Client: My target's only tryptophan sits on a helix at the binding site. The target is a pentatricopeptide repeat-containing protein from Pentapetalae, and I have a 67-residue minibinder to start from.

Target: MKQVVQKARLTPRPVIVMKVMATLRANREIWKAVELIEFLERKGIPVGFESYELVVEGCLECCEYVLTGKVIVAMTERGFIPYIRVRQKVVEGLVNVNEFKLAYSVRESFAELGS

Starting binder: QSFISRARRELVRRVARRIRRIFLEEYYEYIGDSDGSDSISSSEYFEFFAEFLKEFLAILDKIEPPQ

Backbone model:
Amino acid sequence: MKQVVQKARLTPRPVIVMKVMATLRANREIWKAVELIEFLERKGIPVGFESYELVVEGCLECCEYVLTGKVIVAMTERGFIPYIRVRQKVVEGLVNVNEFKLAYSVRESFAELGS
Amino acid sequence: QSFISRARRELVRRVARRIRRIFLEEYYEYIGDSDGSDSISSSEYFEFFAEFLKEFLAILDKIEPPQ
């Protein structure tokens, strides 16, 4: 493809990204959803709050608590604030898998967000 | 082991078909909403769409170890 110099003008709408994330979540392809977020971020393509939320929820459903923490960091770097239920679940999950240092780190980052 | 891998690949193909459908619907919505004053032609949008779809499908084809 020649001349997508207009890549800033040609991006998938956030609703399309959200539909893709919902599809990946529904099929438990959550690692792929995270890789896709990272790909979109590298390309400067906007990933909306709803897409981050879908992926975070999918990570929690698959008991991928360390991965959840990674997504939450990316989410907060974009200025999105995870719902309180999500924040509580990720900390609880990290404690349940004996990731106590990471659980404290995640809890500290939530305190910085304010609540 | 190899049975699980084959089942996973079949699931990935199903997901890929759904993603293709999502992008195709976006393409049809784009051409239906365009009034011809847009600086981006339908063929340019289709080429861009095909590039993103290719990248999304490449991510789906990666073998990812379960964690």
């Amino acid at each position: 493809m020649k001349q997508v110099v207009q890549k800033a003008r040609l991006t998938p709408r956030p609703v399309i990204v959200m539909k893709v994330m919902a599809t990946l979540r529904a099929n438990r392809e959550i690692w792929k959803a995270v890789e896709l977020i990272e790909f979109l971020e590298r390309k400067g393509i906007p990933v909306g709050f709803e897409s981050y939320e879908l992926v975070v929820e999918g990570c929690l459903e698959c008991c991928e608590y360390v991965l959840t923490g990674k997504v939450i960091v990316a989410m907060t770097e974009r200025g999105f604030i995870p719902y309180i239920r999500v924040r509580q679940k990720v900390v609880e999950g990290l404690v349940n898998v004996n990731e106590f240092k990471l659980a404290y780190s995640v809890r500290e980052s939530f305190a910085e967000l304010g609540s | 082991q190899s049975f699980i891998s084959r089942a996973r690949r079949e699931l990935v193909r199903r997901v890929a078909r759904r993603i293709r459908r999502i992008f195709l619907e976006e393409y049809y919505e784009y051409i239906g909403d365009s009034d011809g004053s847009d600086s981006i032609s339908s063929s340019e949008y289709f080429e861009f769409f095909a590039e993103f779809l290719k990248e999304f499908l490449a991510i789906l084809d990666k073998i990812e170890p379960p964690q």

Consultant: That is Trp31, beside Lys32. The binder lays two helices across a largely nonpolar surface with charged edges. The structures and effects here are computer predictions, with no binding measurements behind them. Each design is compared with the parent, the best so far. Changed residues are always the binder's, and the partners they touch are the target's.

Client: What about Glu44 to Met in the second helix, with Glu64 to His in the tail? Neither glutamate has a steady contact.

Consultant: Predicted binding is essentially unchanged, so the parent stays. Met44 reaches the target's Leu10 to no evident benefit, and His64 finds no lasting partner.

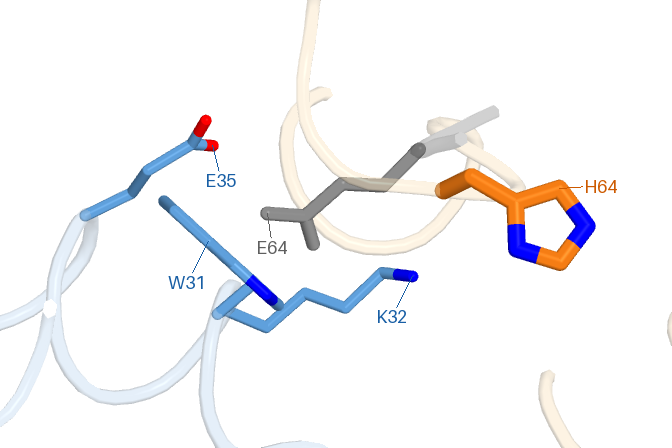
Glu64 to His near Trp31, Lys32 and Glu35, with the old side chain gray, the new one orange and target residues blue. The close-ups each come from a single predicted structure, whose polar contacts are dashed; the discussion ignores those that don't recur across predictions.

Client: And Ile22 to Glu, in the first helix? The isoleucine rests against Ile16 and Lys19.

Consultant: That reduces predicted binding, and no reliable pose emerges. Despite the nearby lysine, a carboxylate is probably costly to bury against the target's Ile16.

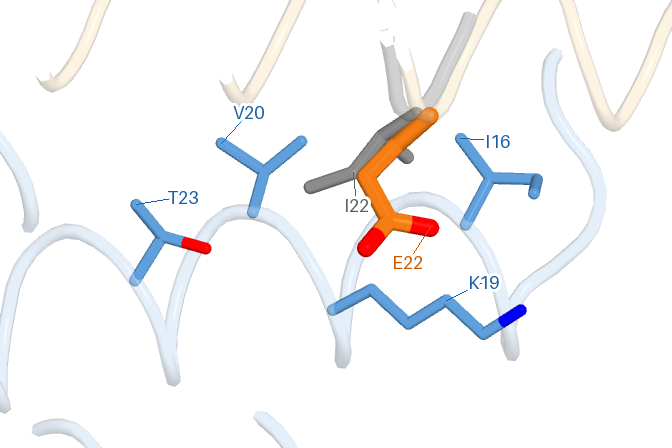
Ile22 to Glu, laid onto the parent's pose, near the target's Ile16, Lys19, Val20 and Thr23.

Client: Leu11, in the same helix, leans on Asn27. What does Leu11 to Tyr do?

Consultant: Predicted binding is reduced, and the binder's placement becomes uncertain. An aromatic ring may be too bulky here.

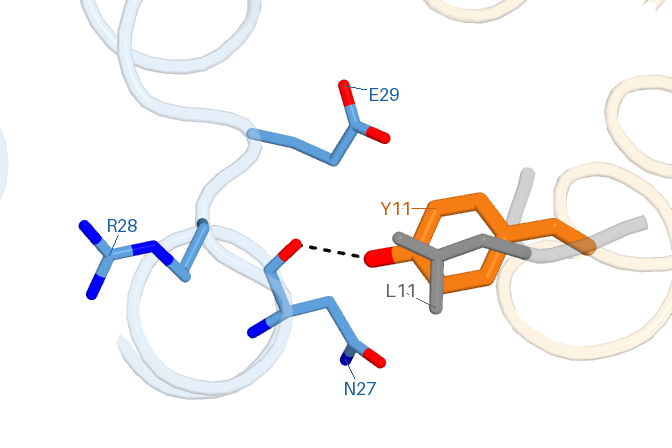
Leu11 to Tyr beside the target's Asn27, Arg28 and Glu29.

Client: One turn along, Val15 also touches Asn27. How does Val15 to Ile fare?

Consultant: It improves predicted binding and becomes the parent. Ile15 keeps that contact while the pose shifts. Its extra carbon plausibly fills space better while preserving valine's branched shape.

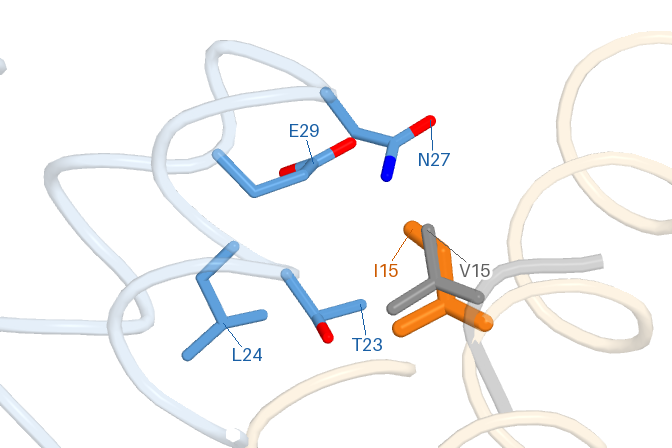
Val15 to Ile with the target's Thr23, Leu24, Asn27 and Glu29.

Client: Take Ile40 to Lys, Phe48 to Tyr, Glu51 to Asp and Leu60 to Pro. Ile40, in the connecting loop, grazes Arg9. In the second helix, Phe48 covers Thr11, Pro12 and Ile45, Glu51 pairs with Lys43, and Leu60 brushes Leu24 and Lys32.

Consultant: Together they reduce predicted binding. The pose moves, Tyr48 only skims Leu10, and Lys40 and Pro60 have no steady partners, though Asp51 keeps the salt bridge. Lost ring packing or a proline-distorted helix could be responsible.

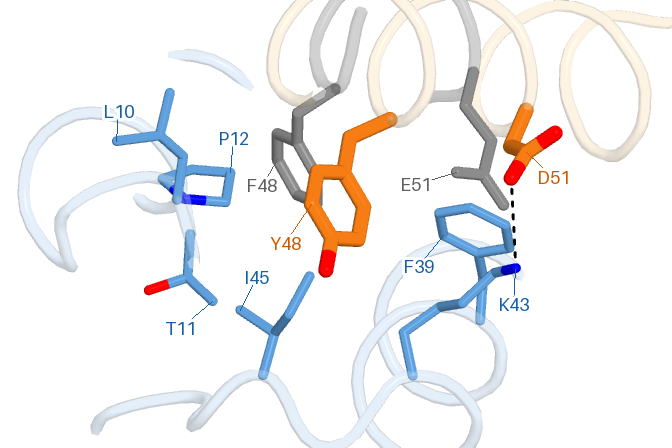
Phe48 to Tyr and Glu51 to Asp near the target's Leu10, Thr11, Pro12, Lys43 and Ile45.

Client: What of Phe56 to Ile with Ile63 to Pro? Phe56 lies against Leu24 and Leu36, while Ile63, in the tail, holds nothing steadily.

Consultant: Predicted binding is improved, and both changes carry forward. Ile56 keeps Leu36, and Pro63 makes a backbone hydrogen bond to Lys32. A smaller side chain may seat the helix better, or proline may steady the tail; their effects cannot be separated.

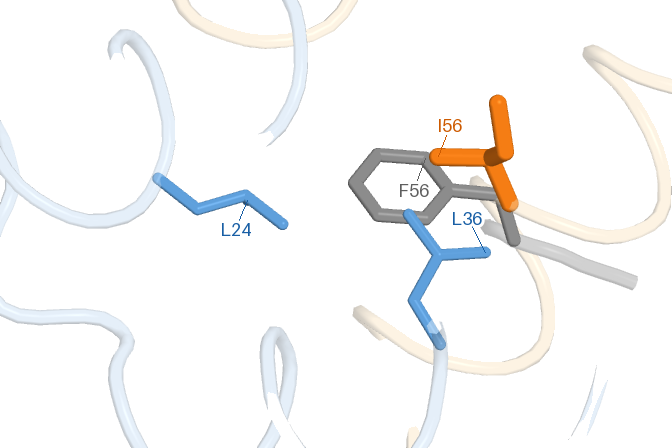
Phe56 to Ile beside the target's Leu24 and Leu36.

Client: Suppose we make Leu60 to Ile and Pro66 to His. Leu60 now sits against Lys32, and Pro66 has no regular partner.

Consultant: The pair leaves predicted binding about unchanged and is not kept. Ile60 turns to Leu24, perhaps an even trade, and His66 stays unengaged.

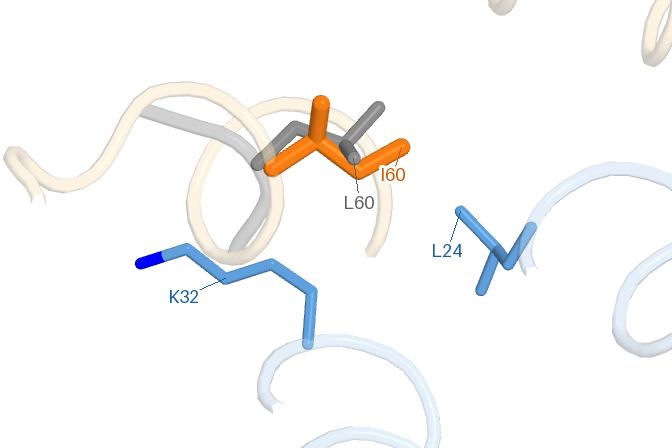
Leu60 to Ile with the target's Leu24 and Lys32.

Client: How about Arg8 to Gln, Glu26 to Gln, Glu44 to Lys and Leu60 to Val? In the first helix, Arg8 forms a salt bridge with Glu29 but lies near the like-charged Lys32, and Glu26 touches Ile16. Glu44 is free, and Leu60 meets Lys32.

Consultant: Predicted binding is reduced. Gln8 hydrogen-bonds to Glu29, Gln26 to the backbone of Thr11 and Arg13, and Val60 makes a backbone bond to Lys32 as Pro63 loses its own. Lys44 stays free. The new bonds may not repay the lost salt bridge.

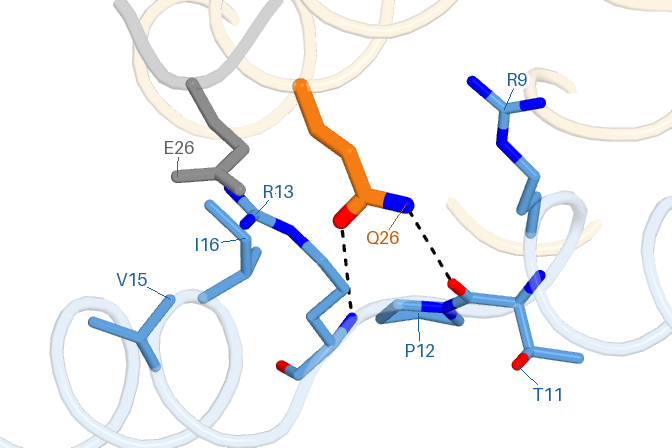
Glu26 to Gln near the target's Thr11, Pro12, Arg13 and Ile16.

Client: And Phe52 to Leu alone? That second-helix ring rests on Pro12.

Consultant: Here predicted binding improves, giving a new parent. Leu52 touches Pro12, Phe39 and Ile45, and the binder's Glu55 gains a salt bridge to Lys43. Leucine seems to nest among these side chains better than a rigid ring.

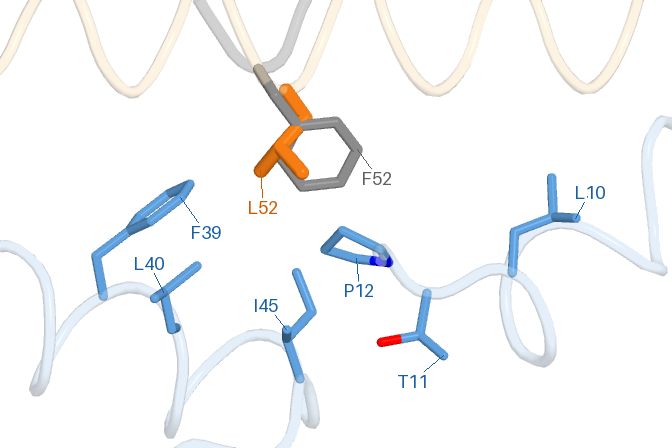
Phe52 to Leu among the target's Pro12, Phe39, Leu40 and Ile45.

Client: What happens with Arg18 to Gly and Ile19 to Ser? They lie mid-way along the first helix, against Thr23 and Val20 respectively.

Consultant: Predicted binding is sharply reduced, with no trustworthy pose. Both changes strip away packing surface, and glycine probably loosens the helix too.

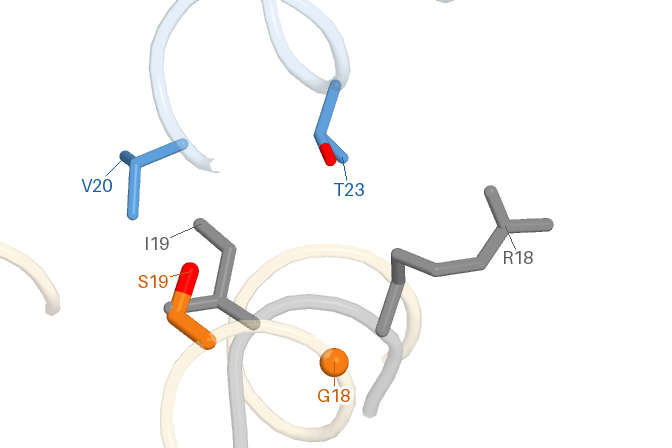
Arg18 to Gly and Ile19 to Ser opposite the target's Val20 and Thr23.

Client: Consider Arg18 to Ala, Glu26 to Tyr, Phe48 to Ile and Ile56 to Met. Arg18 meets Thr23, Glu26 touches Ile16 and now pairs with Arg13, Phe48 spans Leu10 through Pro12, and Ile56 meets Leu36.

Consultant: The result is greatly reduced predicted binding. Ala18 hardly reaches Thr23, Tyr26 loses the salt bridge, and Ile48 retains only Leu10. Met56 adds Val20 and Phe39, but the losses apparently dominate.

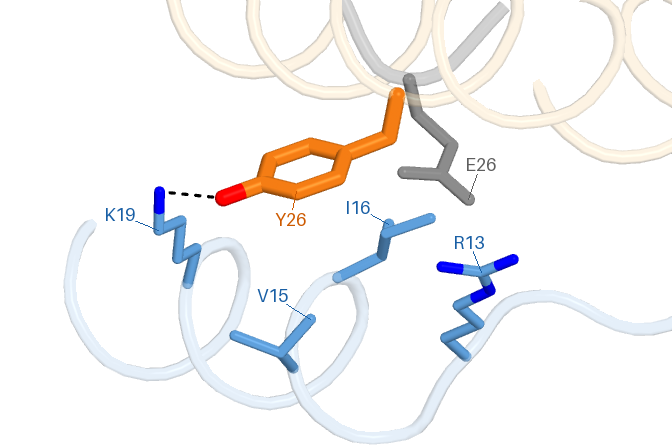
Glu26 to Tyr near the target's Arg13, Val15, Ile16 and Lys19.

Client: What about Leu11 to Phe, Tyr30 to Trp, Leu52 to Val and Ile56 to Arg? Leu11 touches Asn27, Tyr30 has no steady contact, Leu52 sits among Pro12, Phe39 and Ile45, and Ile56 against Leu36.

Consultant: Predicted binding is much reduced, and the pose is unresolved. Arginine facing the target's nonpolar Leu36 is one suspect and another ring at binder position 11 a second, but neither is isolated.

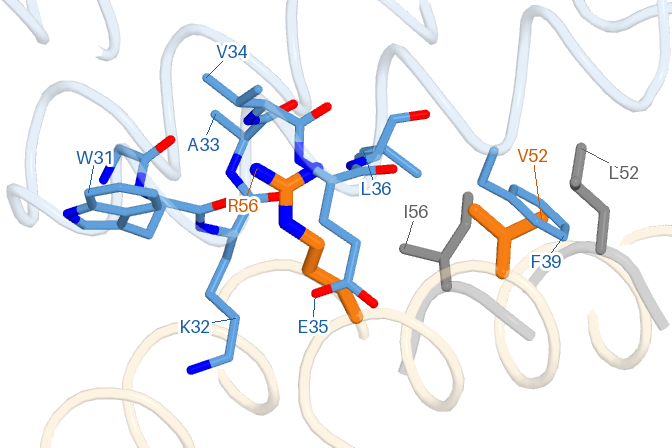
Leu52 to Val and Ile56 to Arg, laid onto the parent's pose, near the target's Lys32, Glu35, Leu36 and Phe39.

Client: Now Asp33 to Arg, Ile59 to Leu, Glu64 to Ser and Pro66 to His. Ile59, late in the second helix, contacts Glu35, Leu36 and Phe39. Glu64 is near the like-charged Glu29, and Asp33 and Pro66 are unengaged.

Consultant: This set improves predicted binding and carries forward. Leu59 lies against Lys32, Glu35 and Phe39, with a backbone hydrogen bond to Lys32. His66 rests on Trp31, Ser64 grazes it, and Arg33 has no steady partner. Better seating and relieved repulsion are both plausible causes.

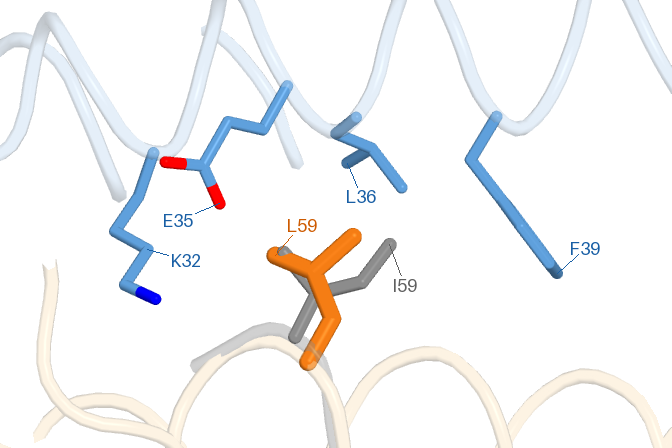
Ile59 to Leu with the target's Lys32, Glu35, Leu36 and Phe39.

Client: And Arg8 to Trp, Ile22 to Leu, Glu47 to Val and Leu52 to Ile? Arg8 pairs with Glu29, Ile22 covers Ile16, Lys19 and Val20, Glu47 is free, and Leu52 touches Pro12, Lys43 and Ile45.

Consultant: Predicted binding is heavily reduced. Trp8 touches Glu29 without a salt bridge, Leu22 loses Ile16, Ile52 keeps only Ile45, and Val47 remains free. Leucine and isoleucine branch differently, so swapping them may spoil a close fit.

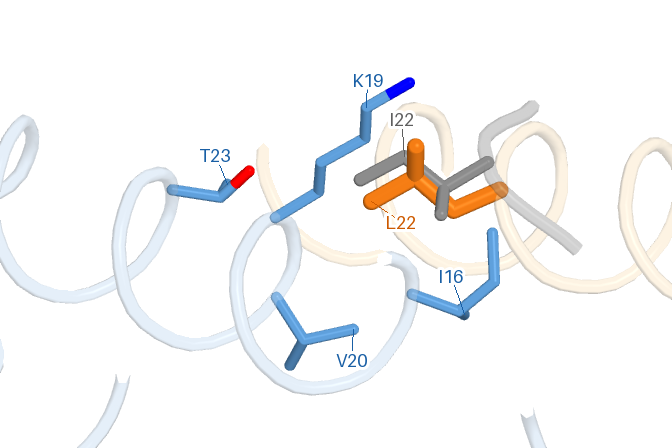
Ile22 to Leu opposite the target's Ile16, Lys19, Val20 and Thr23.

Client: How do Phe23 to Trp and Pro63 to Gln compare? Phe23, in the first helix, lies on Ile16, and Pro63 now just brushes Lys32.

Consultant: They reduce predicted binding, although Trp23 adds Val20 and Gln63 still brushes Lys32. The contacts do not explain this outcome.

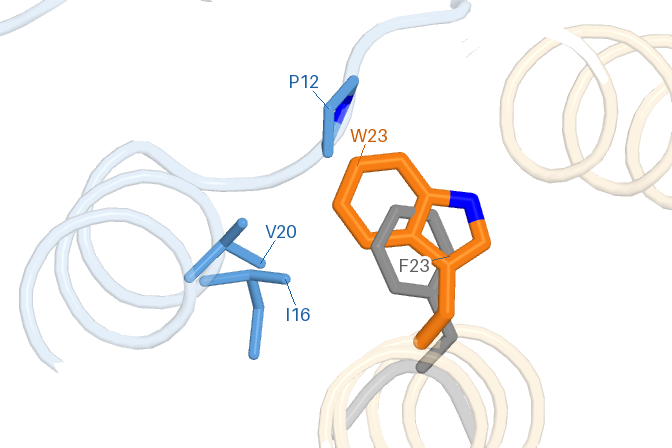
Phe23 to Trp near the target's Pro12, Ile16 and Val20.

Client: What about Gly32 to Arg with Leu60 to Ile? The glycine, late in the first helix, has no steady contact, and Leu60 touches the target's Lys32.

Consultant: Predicted binding is improved, making this the parent. Ile60 moves to Leu24, and the binder's Leu59 gains Leu36. Arg32 has no lasting partner but might stabilize its helix. Ile60 appeared earlier in a neutral pair, so it cannot simply take the credit.

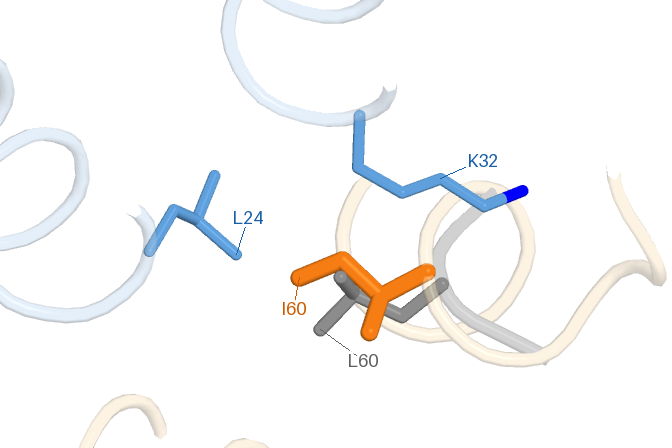
Leu60 to Ile near the target's Leu24 and Lys32.

Client: Then Arg8 to Glu and Glu26 to Met? Arg8 pairs with Glu29, while Glu26 pairs with Arg13 and touches Ile16.

Consultant: With these, predicted binding is reduced. Glu8 has no steady partner, and Met26 lies against Pro12 and Ile16. Losing both salt bridges is the likely cost, though the binder's Phe23 and Phe48 also lose packing.

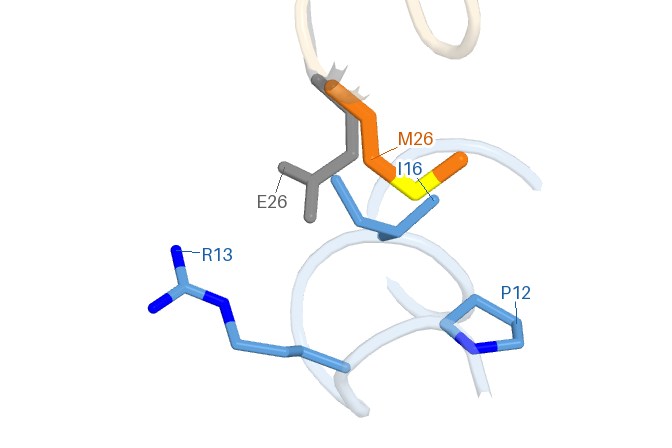
Glu26 to Met beside the target's Pro12, Arg13 and Ile16.

Client: Take Arg18 to Ser, Phe48 to His, Ile56 to Phe and Pro63 to Asp. Their present partners are Thr23, the Leu10 to Pro12 loop, Leu36 and, faintly, Lys32.

Consultant: Predicted binding is reduced by a wide margin. Ser18 and Asp63 only skim their partners, and His48 keeps just Leu10. Phe56 spreads over Val20, Leu36, Phe39 and Leu40, but that apparently cannot offset the weaker packing elsewhere.

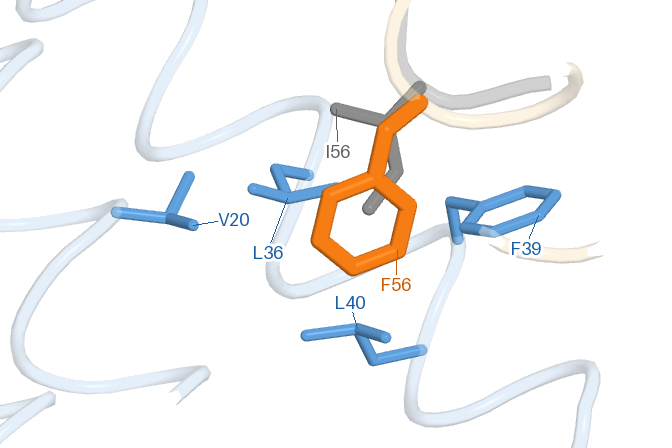
Ile56 to Phe among the target's Val20, Leu36, Phe39 and Leu40.

Client: And Phe3 to Leu with Leu24 to Ala? Both are in the binder's first helix, without steady target contacts.

Consultant: Predicted binding is practically unchanged, and the parent stays. Neither replacement engages the target, which probably explains it.

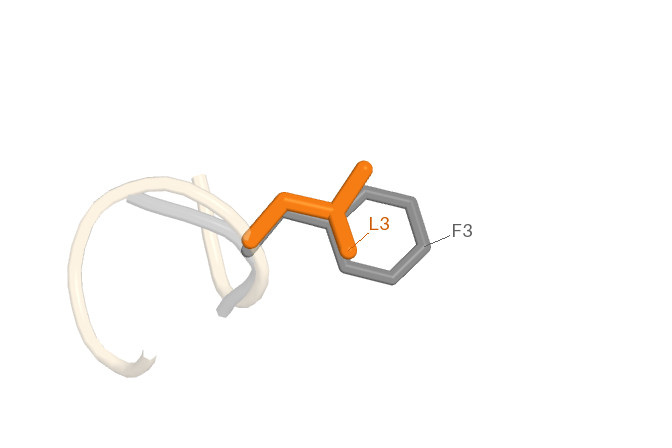
Phe3 to Leu, with no target residue close enough to draw.

Client: Which design is best overall?

Consultant: The parent that gained Arg32 and Ile60. Its predicted binding is far improved over the start, with a confidently modelled interface.

Final binder: QSFISRARRELVRRIARRIRRIFLEEYYEYIRRSDGSDSISSSEYFEFFAELLKEILALIDKPSPHQ

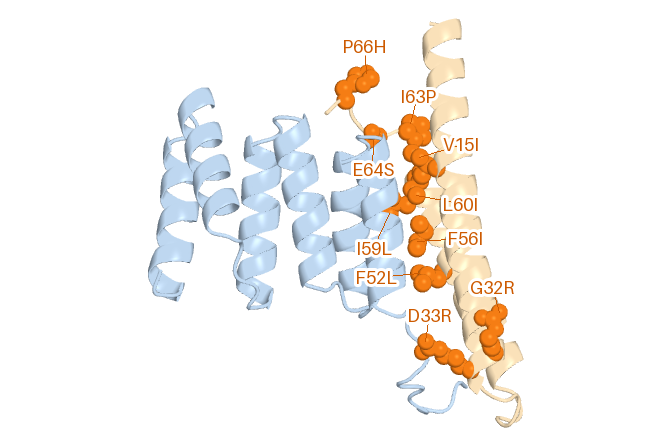
The final complex, with the target pale blue, the binder pale orange and side chains that differ from the start as orange spheres.

Client: So what does this target want from a binder?

Consultant: The predictions favor well-fitted aliphatic side chains. On the binder's first helix, Leu11 and Ile15 meet the target's Asn27, while Ile19 and Ile22, joined by Phe23, cover its Ile16 and Val20 patch. On the second, Leu52 fits by the target's Pro12 and Ile45, and Ile56, Leu59 and Ile60 cover its Leu24, Leu36 and Phe39.

They also favor keeping the binder's Phe48 over the target's Pro12 loop and the long Arg18 against its Thr23. At the edges, binder Arg8, Glu26 and Glu55 pair with target Glu29, Arg13 and Lys43. The tail's contact with Trp31 does not persist in the final model.

The predictions argue against a ring at binder position 11 or a carboxylate at 22. More tentatively, since these came in combinations, they disfavor shortening Arg18, replacing Phe48, putting arginine at 56 or giving up the salt bridges of Arg8 and Glu26.